Target, hydrogenase isoenzymes formation protein HypC from Planctomycetota: MCLGVPGQVVEWLDRDPVFGRASIEFEGVRRVCHMACVPHAEVGEYVVVHAGIAISLIDSAEAQRLLDELRTLGLDDELPSTGDENRLDTASGELSP

Starting antibody Fv, each chain numbered sequentially: VH: EVHLLESGGNLVQPGGSLRLSCAASGFTFIITLMSWVRQAPGKGLEWVSGVTLLTDSTDYADAVKGRFTITRDNSKNTLYLQMNSLRAEDTAIYYCAKTERGLFESLRISWGQGTLVTVSS VL: DIQMTQSPSSLSASVGDRVTITCQASQDISKTLAWYQQKPGKAPELRIYDASTLYTGVPSRFSGSGSGTDFTFTISSLQPEDIATYYCQQRYSLPYTFGPGTKVDIK

Structure prediction before any mutation:
């Protein structure tokens, strides 16, 4: 399993337990993510995100450790950047520029 | 262009069993729900059961819990509903539905034509 | 399970009229509500989701609003092809429960 990028739940856009989505913050950058794997997550909690899907809840200490590890290994590029928002549907695992 | 075709609806006596099938074709997104929705003659819609493709999580309406089982066969792209201990109030048209959402806000839902289940003595 | 109600149960209006249907949930469901249109003998079709987001291809005369427990579906200018029964559905918790429906006819 690829490691995900840690982020914090900022705002739920809708709470559908299957199709729900939330805005997740990654070091000041916000991205909309699917919440199907974490339908009970609350605003302020931390999640691990992979391919636009929040896959698990983590605590803040674990989130910080993962972020530090990404930085130490030179993987800061895995963090979302401004301009990736609202990309077309890539549920097949493919990301668009 | 998603096509859903239900089959297996029939006349059955109370206490009997029936298995519905839904053959699906077309695109599949990573966030996908396959579900059954029924409508009794002259009545409103009732969500019966669903299964998520990402987590294989299932859920059921209270009226059918313990009597109905939803399953899927990914190799045949087919959804099933096993209905046991049938009652007169289970008489309905049963629709298969496929609901999908990608990374962007577009929701997509496709419906079959429905299959009639009649539970009568 | 979350109970849903709708008002009115039926209505008749003239072409061009503004039509309003309301839906109430038995508990706070945020904005997690969908509206479906069903014509006789056909499967339902999604019109609105997330309380106010138009489904792809749906004409702009359709709109939705509300959050919490009270929701409204509006057709700004009723057309002949809008004759149907309309259902709300909460999508806040499983099982996804429907309202009882509102039948819309043309006078």
């Amino acid at each position: 399993m690829c490691l995900g990028v840690p982020g914090q739940v900022v705002e739920w856009l809708d709470r559908d337990p299957v199709f729900g989505r939330a805005s997740i913050e990654f070091e000041g950058v916000r991205r909309v993510c699917h919440m199907a794997c974490v339908p009970h997550a609350e605003v302020g909690e931390y999640v691990v995100v992979h391919a636009g899907i929040a896959i698990s809840l983590i605590d803040s200490a674990e989130a910080q450790r993962l972020l530090d590890e990404l930085r130490t290994l030179g993987l800061d590029d895995e963090l979302p950047s401004t301009g990736d928002e609202n990309r077309l549907d890539t549920a097949s695992g493919e990301l668009s520029p | 262009e998603v096509h859903l075709l239900e089959s297996g609806g029939n006349l059955v006596q109370p206490g009997g069993s029936l298995r519905l099938s839904c053959a699906a074709s077309g695109f599949t997104f990573i966030i996908t729900l396959m579900s059954w929705v029924r409508q009794a003659p002259g009545k409103g819609l009732e969500w019966v059961s669903g299964v998520t493709l990402l987590t294989d999580s299932t859920d059921y309406a209270d009226a059918v819990k313990g009597r109905f089982t939803i399953t899927r066969d990914n190799s045949k792209n087919t959804l099933y509903l096993q209905m046991n201990s049938l009652r007169a109030e289970d008489t309905a048209i049963y629709y298969c539905a496929k609901t999908e959402r990608g990374l962007f806000e577009s929701l997509r839902i496709s419906w079959g034509q429905g299959t009639l289940v009649t539970v009568s003595s | 399970d979350i109970q849903m109600t709708q008002s009115p149960s039926s209505l008749s209006a003239s072409v061009g009229d503004r039509v309003t249907i309301t839906c109430q949930a038995s508990q706070d469901i945020s904005k997690t509500l969908a509206w479906y249109q069903q014509k006789p003998g056909k499967a339902p079709e999604l019109r609105i989701y997330d309380a106010s987001t138009l489904y792809t291809g749906v004409p702009s005369r359709f709109s939705g609003s509300g959050s919490g427990t009270d929701f409204t579906f509006t057709i700004s200018s009723l057309q002949p092809e809008d004759i149907a029964t309309y259902y709300c559905q909460q999508r806040y918790s499983l099982p996804y429960t429907f309202g009882p429906g509102t039948k819309v006819d043309i006078k």

All structures and binding outcomes here are computed predictions, not measurements.

## Light 32 and 94

Problem: Do light T32D and L94V together hurt predicted binding?

Solution: Yes, badly. Light Thr32 originally rests against target Arg15, and Leu94 against target Pro17. The variant has no reliable pose, and neither edit can be blamed individually.

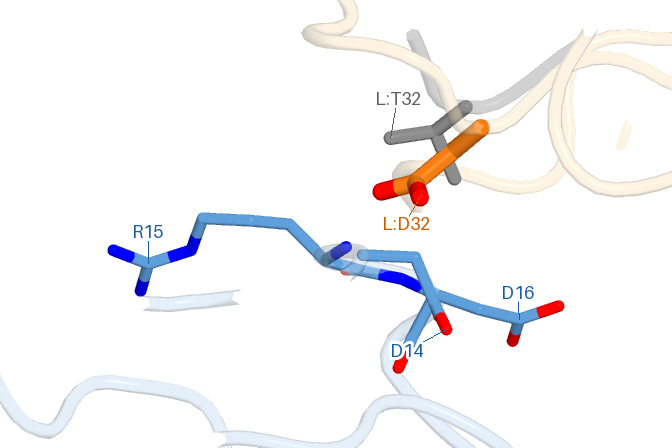
Light T32D laid onto the earlier pose near target Asp14, Arg15 and Asp16, with old side chains gray, new ones orange and target residues blue. In every panel, a dashed line is a polar contact in that particular model; a bond that most other predictions lack is treated as absent in the text.

## Light 50

Problem: Would light D50T beat the parent sequence, the best design so far?

Solution: Most likely, yes. Light Asp50 sits against target Asp14, pairing two negative charges. Threonine keeps the contact and adds a hydrogen bond, probably replacing repulsion with attraction. D50T is carried forward.

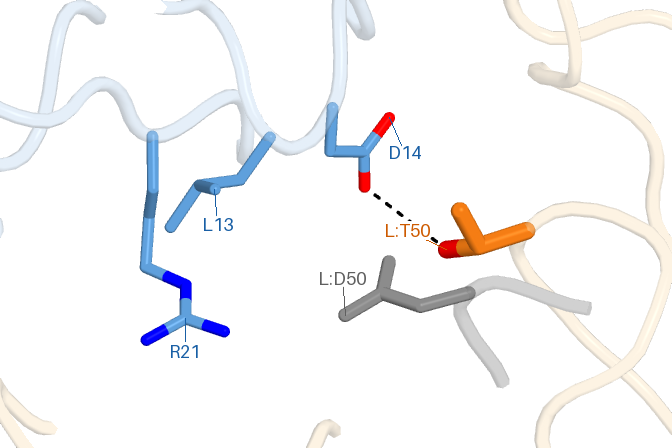
Light D50T with target Leu13, Asp14 and Arg21.

## Light 94

Problem: Is light L94F predicted to bind more or less tightly?

Solution: About equally. Leucine touches target Pro17, while the larger ring also reaches Val18. Contacts shift elsewhere, with light Tyr96 no longer packing against target Asp16, which may offset the gain. The parent sequence stays.

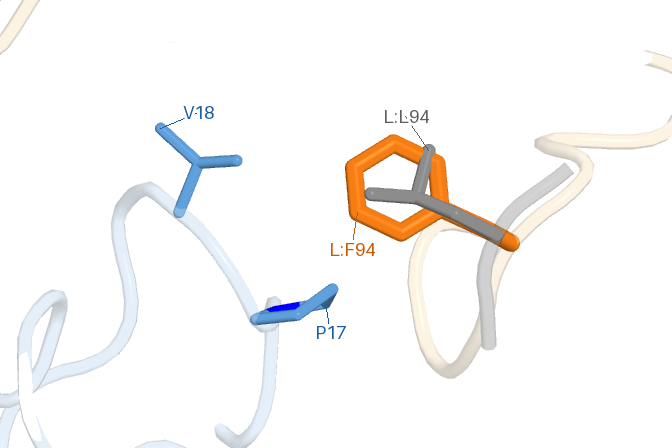
Light L94F with target Pro17 and Val18.

## Heavy 33 and light 96

Problem: Is the variant with heavy L33I and light Y96V a worse binder?

Solution: Yes, far worse in the prediction. Heavy Leu33 normally meets target Phe19, while light Tyr96 hydrogen-bonds to target Asp16 and leans on Pro17. Valine cannot supply that bond, but either edit could explain why no dependable pose emerges.

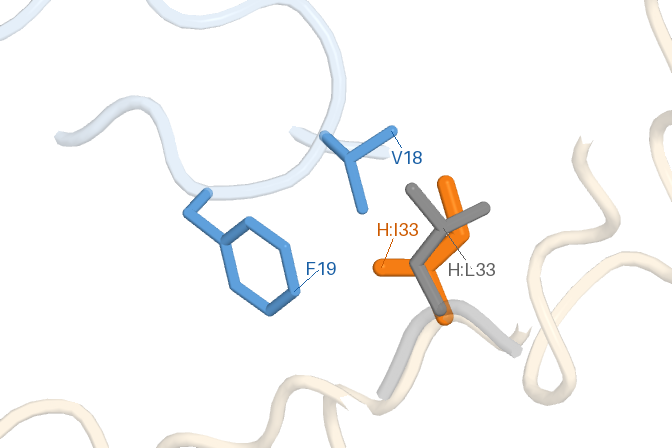
Heavy L33I with target Val18 and Phe19.

## Heavy 101

Problem: Does heavy R101M weaken predicted binding?

Solution: No, it is essentially neutral and is left behind. Methionine preserves arginine's packing against target Phe19, Arg21 and His34. Losing the hydrogen bond to Phe19's backbone may be balanced by removing a positive charge beside Arg21.

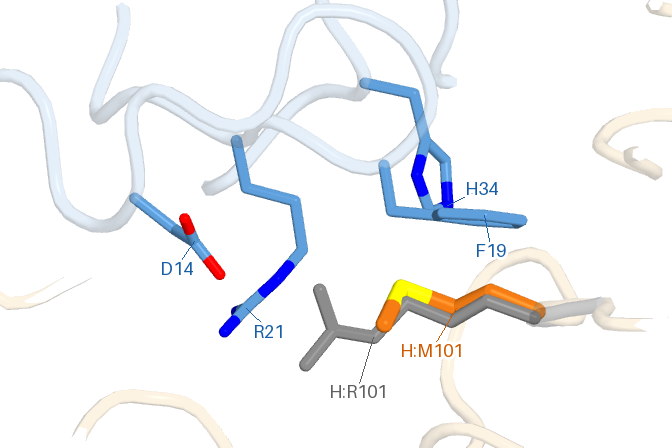
Heavy R101M with target Asp14, Phe19, Arg21 and His34.

## Heavy 101 and light 94

Problem: Would heavy R101L with light L94F outdo the parent sequence?

Solution: Probably not; it falls far short, with no credible pose. L94F alone is neutral beside target Pro17, so suspicion falls on R101L or the pairing. Leucine cannot make arginine's bond to target Phe19, but neither can the tolerated methionine, so that loss is an incomplete explanation.

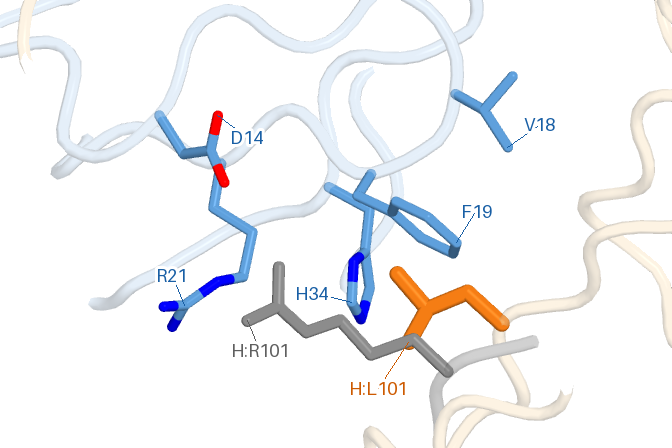
Heavy R101L with target Asp14, Val18, Phe19, Arg21 and His34.

## Light 94

Problem: Does light L94G bind more or less tightly in the model?

Solution: Much less tightly, and no convincing pose remains. Glycine removes the side chain covering target Pro17 and makes the loop more flexible. Since leucine and phenylalanine both serve, this position seems to need hydrophobic bulk.

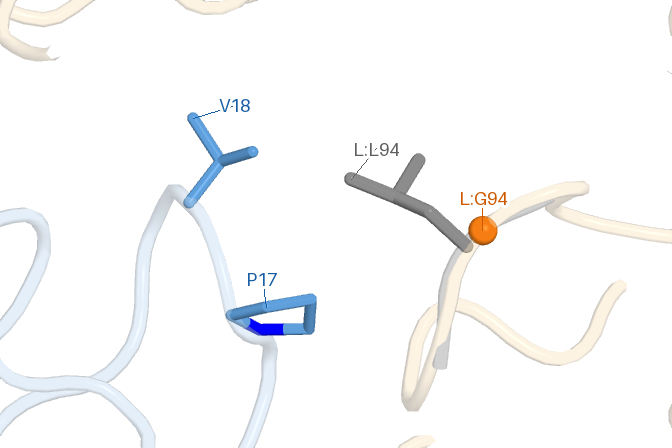
Light L94G laid onto the earlier pose near target Pro17 and Val18.

## Heavy 101 and 103

Problem: Is heavy R101P with L103I worse than the parent sequence?

Solution: Yes, it is predicted to be much worse. Heavy Pro101 still meets target Phe19 and His34 but loses the bond to Phe19. Ile103 gives up leucine's packing and backbone bond with His34, only grazing target Arg87. The binder shifts and light Leu94 leaves target Pro17, perhaps because the edits reshape CDR-H3.

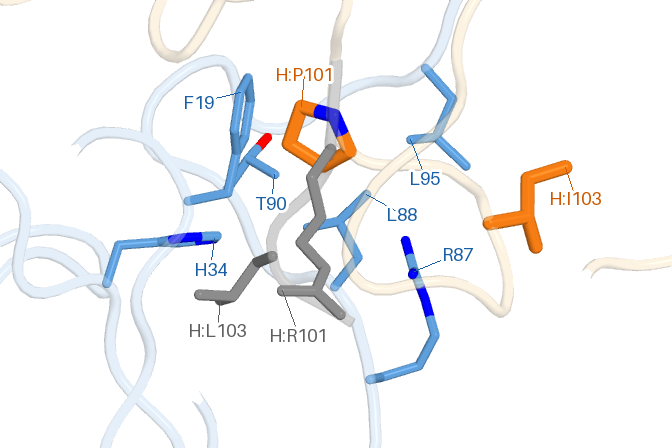
Heavy R101P and L103I near target Phe19, His34 and Arg87, with the old binder laid onto the new pose.

## Heavy 27 and 55

Problem: Do heavy F27H and T55F harm predicted binding?

Solution: No, it is about unchanged. The pose moves, and heavy Phe55 settles against target Cys37, which threonine only brushes. Heavy His27 loses phenylalanine's contact with target Glu94 and just skims Leu88. These effects may cancel, and neither edit is kept.

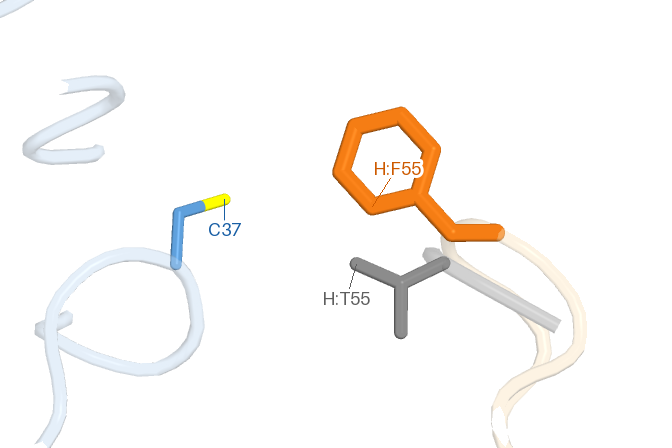
Heavy T55F near target Cys37, with the old binder laid onto the new pose.

## Heavy 52 and light 94

Problem: Would heavy T52N with light L94F beat the parent sequence?

Solution: Most likely, yes. Light Phe94 again spans target Pro17 and Val18. Heavy Asn52 trades threonine's packing on Val18 for glancing contact with Val18 and Ala36. Because L94F alone is neutral, the gain points to T52N or the combination, though these contacts do not explain it. Both edits are carried forward.

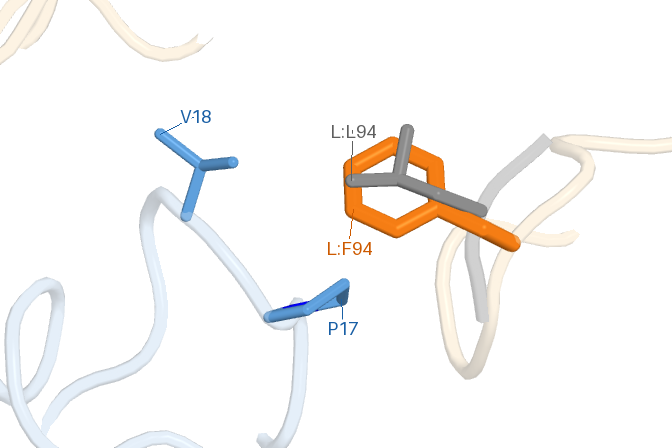
Light L94F with target Pro17 and Val18.

## Heavy 99 and 109

Problem: Do heavy T99S and I109V tighten or loosen predicted binding?

Solution: Neither, appreciably, so the parent sequence stays. Serine keeps threonine's contact with target Phe19, and position 109 makes no lasting contact either way. Heavy Arg101 loses its bond to Phe19, which suggests that bond is dispensable here.

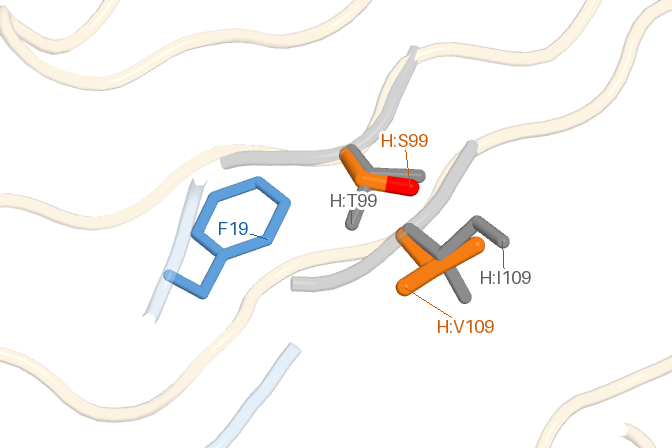
Heavy T99S and I109V with target Phe19, the old binder laid onto the new pose.

## Heavy 101 and 105

Problem: Is heavy R101L with E105D a worse binder?

Solution: No, it is predicted to be comparable, and is not kept. Leucine retains packing on target Phe19 and His34, shedding arginine's hydrogen bond and its charge near Arg21. Heavy Asp105 bonds to His34 where glutamate had no steady contact, while heavy Leu103 lets go of it. Leu101's earlier failure therefore seems to depend on context.

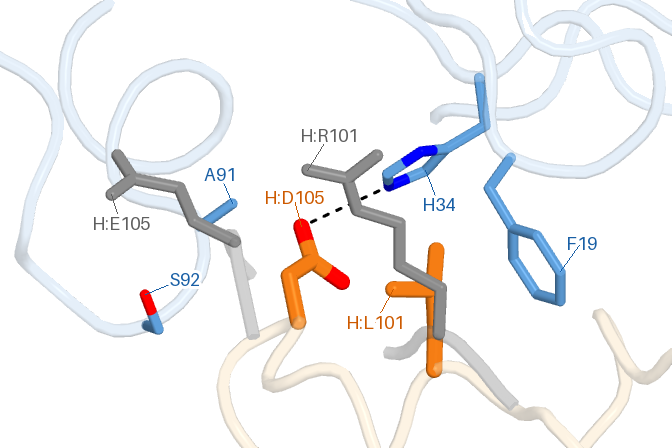
Heavy R101L and E105D near target Phe19 and His34, with the old binder laid onto the new pose.

## Heavy 101 and 107

Problem: Do heavy R101F and L107Y hurt predicted binding?

Solution: Yes, severely. Heavy Arg101 and Leu107 both lie against target Phe19. Two added rings may crowd it, but without a trustworthy pose that is only a guess.

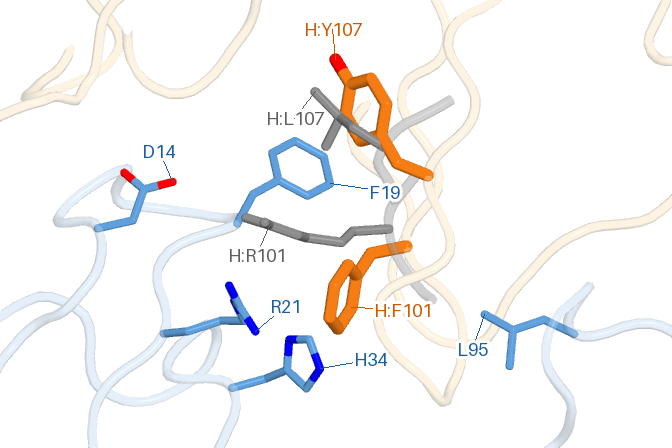
Heavy R101F and L107Y laid onto the earlier pose near target Phe19, Arg21 and His34.

## Heavy 100 and 107

Problem: Would heavy E100F with L107F surpass the parent sequence?

Solution: Probably not; it falls far behind and finds no reliable pose. Heavy Glu100 only skims target Phe19, while Leu107 presses against it. Both variants with a ring at 107 fare poorly, hinting at limited room, though each carries a second edit.

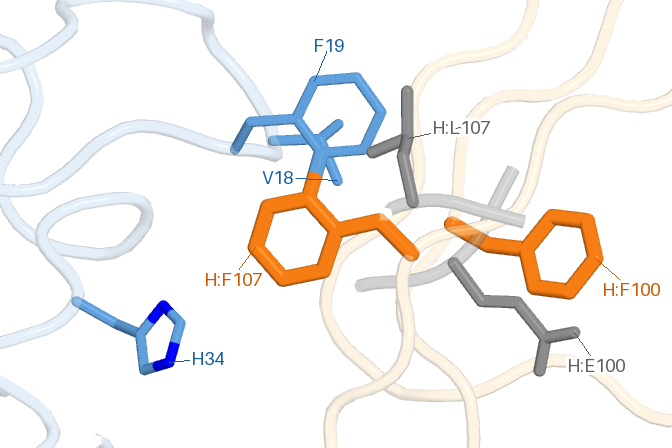
Heavy E100F and L107F with target Val18, Phe19 and His34.

## Heavy 29 and 103

Problem: Do heavy F29S and L103D give tighter or looser predicted binding?

Solution: Tighter, and both are carried forward. Heavy Phe29 previously touches target Glu94, while Leu103 meets His34, Ile53 and Thr90 and makes a backbone bond to His34. Neither polar replacement holds a steady contact, but heavy Ile31 gains one with target Ile53. The binder may seat better, though the contacts neither establish why nor separate the edits.

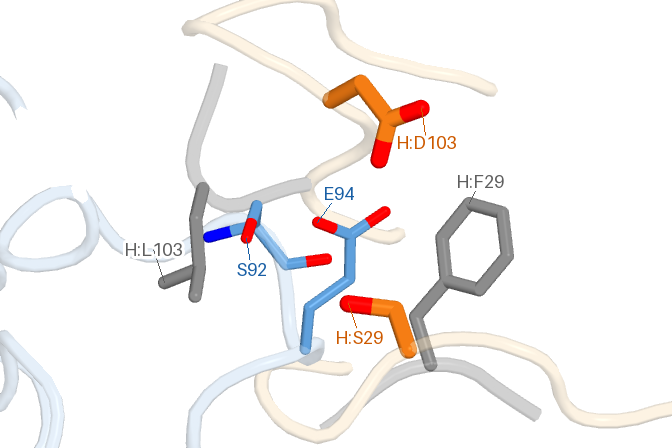
Heavy F29S and L103D near target Ser92 and Glu94, with the old binder laid onto the new pose.

## Heavy 30

Problem: Is heavy I30P worse than the parent sequence?

Solution: No, predicted binding is similar, and the edit is dropped. Isoleucine only grazes target Ile53 and proline makes no persistent contact, so there is probably little to lose.

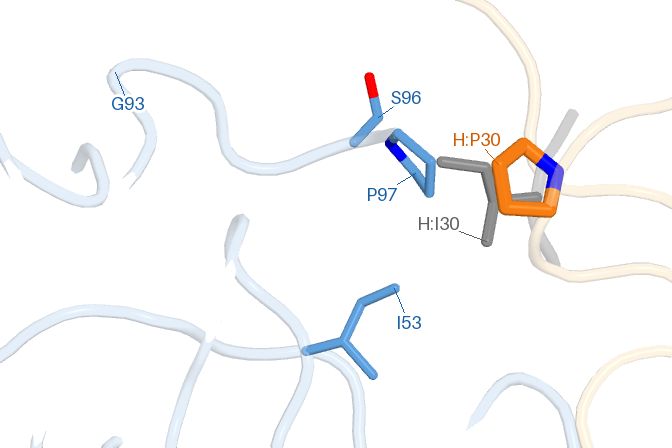
Heavy I30P with target Ile53, Gly93, Ser96 and Pro97.

## Light 92

Problem: Does light Y92D hurt predicted binding?

Solution: Yes, greatly. Like tyrosine, aspartate contacts target Arg15, and it even adds a salt bridge, while heavy Ile31 loses target Ile53. An exposed charge pair may be a poor substitute for a broad ring against arginine, particularly with acidic Asp14 and Asp16 nearby.

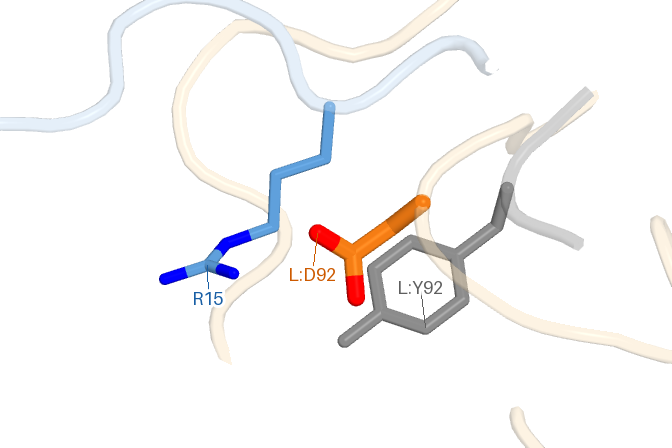
Light Y92D with target Arg15.

## Heavy 31

Problem: Would heavy I31L beat the parent sequence?

Solution: Probably not; they come out even, and the parent sequence stays. Isoleucine touches target Val18, Phe19, His34 and Ile53, whereas leucine keeps only His34. The contacts do not explain why this costs so little.

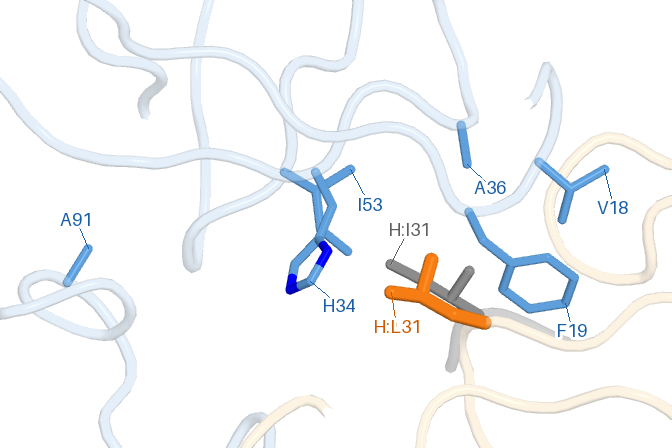
Heavy I31L with target Val18, Phe19, His34 and Ile53.

## What HypC wants from a binder

The best design carries heavy F29S, T52N and L103D with light D50T and L94F, and is predicted to bind far better than the start.

Final sequence: VH: EVHLLESGGNLVQPGGSLRLSCAASGFTSIITLMSWVRQAPGKGLEWVSGVNLLTDSTDYADAVKGRFTITRDNSKNTLYLQMNSLRAEDTAIYYCAKTERGDFESLRISWGQGTLVTVSS VL: DIQMTQSPSSLSASVGDRVTITCQASQDISKTLAWYQQKPGKAPELRIYTASTLYTGVPSRFSGSGSGTDFTFTISSLQPEDIATYYCQQRYSFPYTFGPGTKVDIK

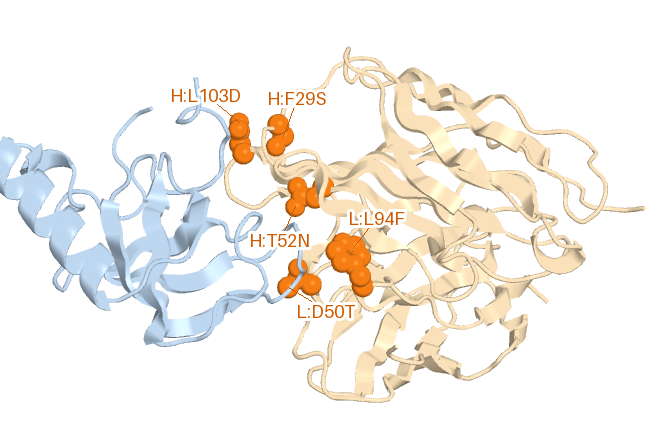
The final complex, with the target pale blue, the binder pale orange and side chains that differ from the start as orange spheres.

The predictions favor a close fit around the target loop from Arg15 to Phe19. On the light chain, that means tyrosine at 92 against Arg15, a sizeable hydrophobic residue at 94 over Pro17, and Arg91 and Tyr96 as polar partners for Asp16. Neutral threonine is preferred to aspartate at light 50, although its bond to Asp14 is absent from the final model.

On the heavy chain, Ile31, Leu33, Thr99, Arg101 and Leu107 surround target Phe19, and position 101 can do without its charge in some settings. Asn52 hydrogen-bonds to the backbone of target Ala36 in the final model, while Leu54 and Thr55 cover Cys37. Heavy 29 and 103 can be small and polar.

The predictions argue against glycine at light 94, aspartate at light 92 and, less certainly, extra rings crowded around Phe19. A new contact, even a salt bridge, does not guarantee better predicted binding.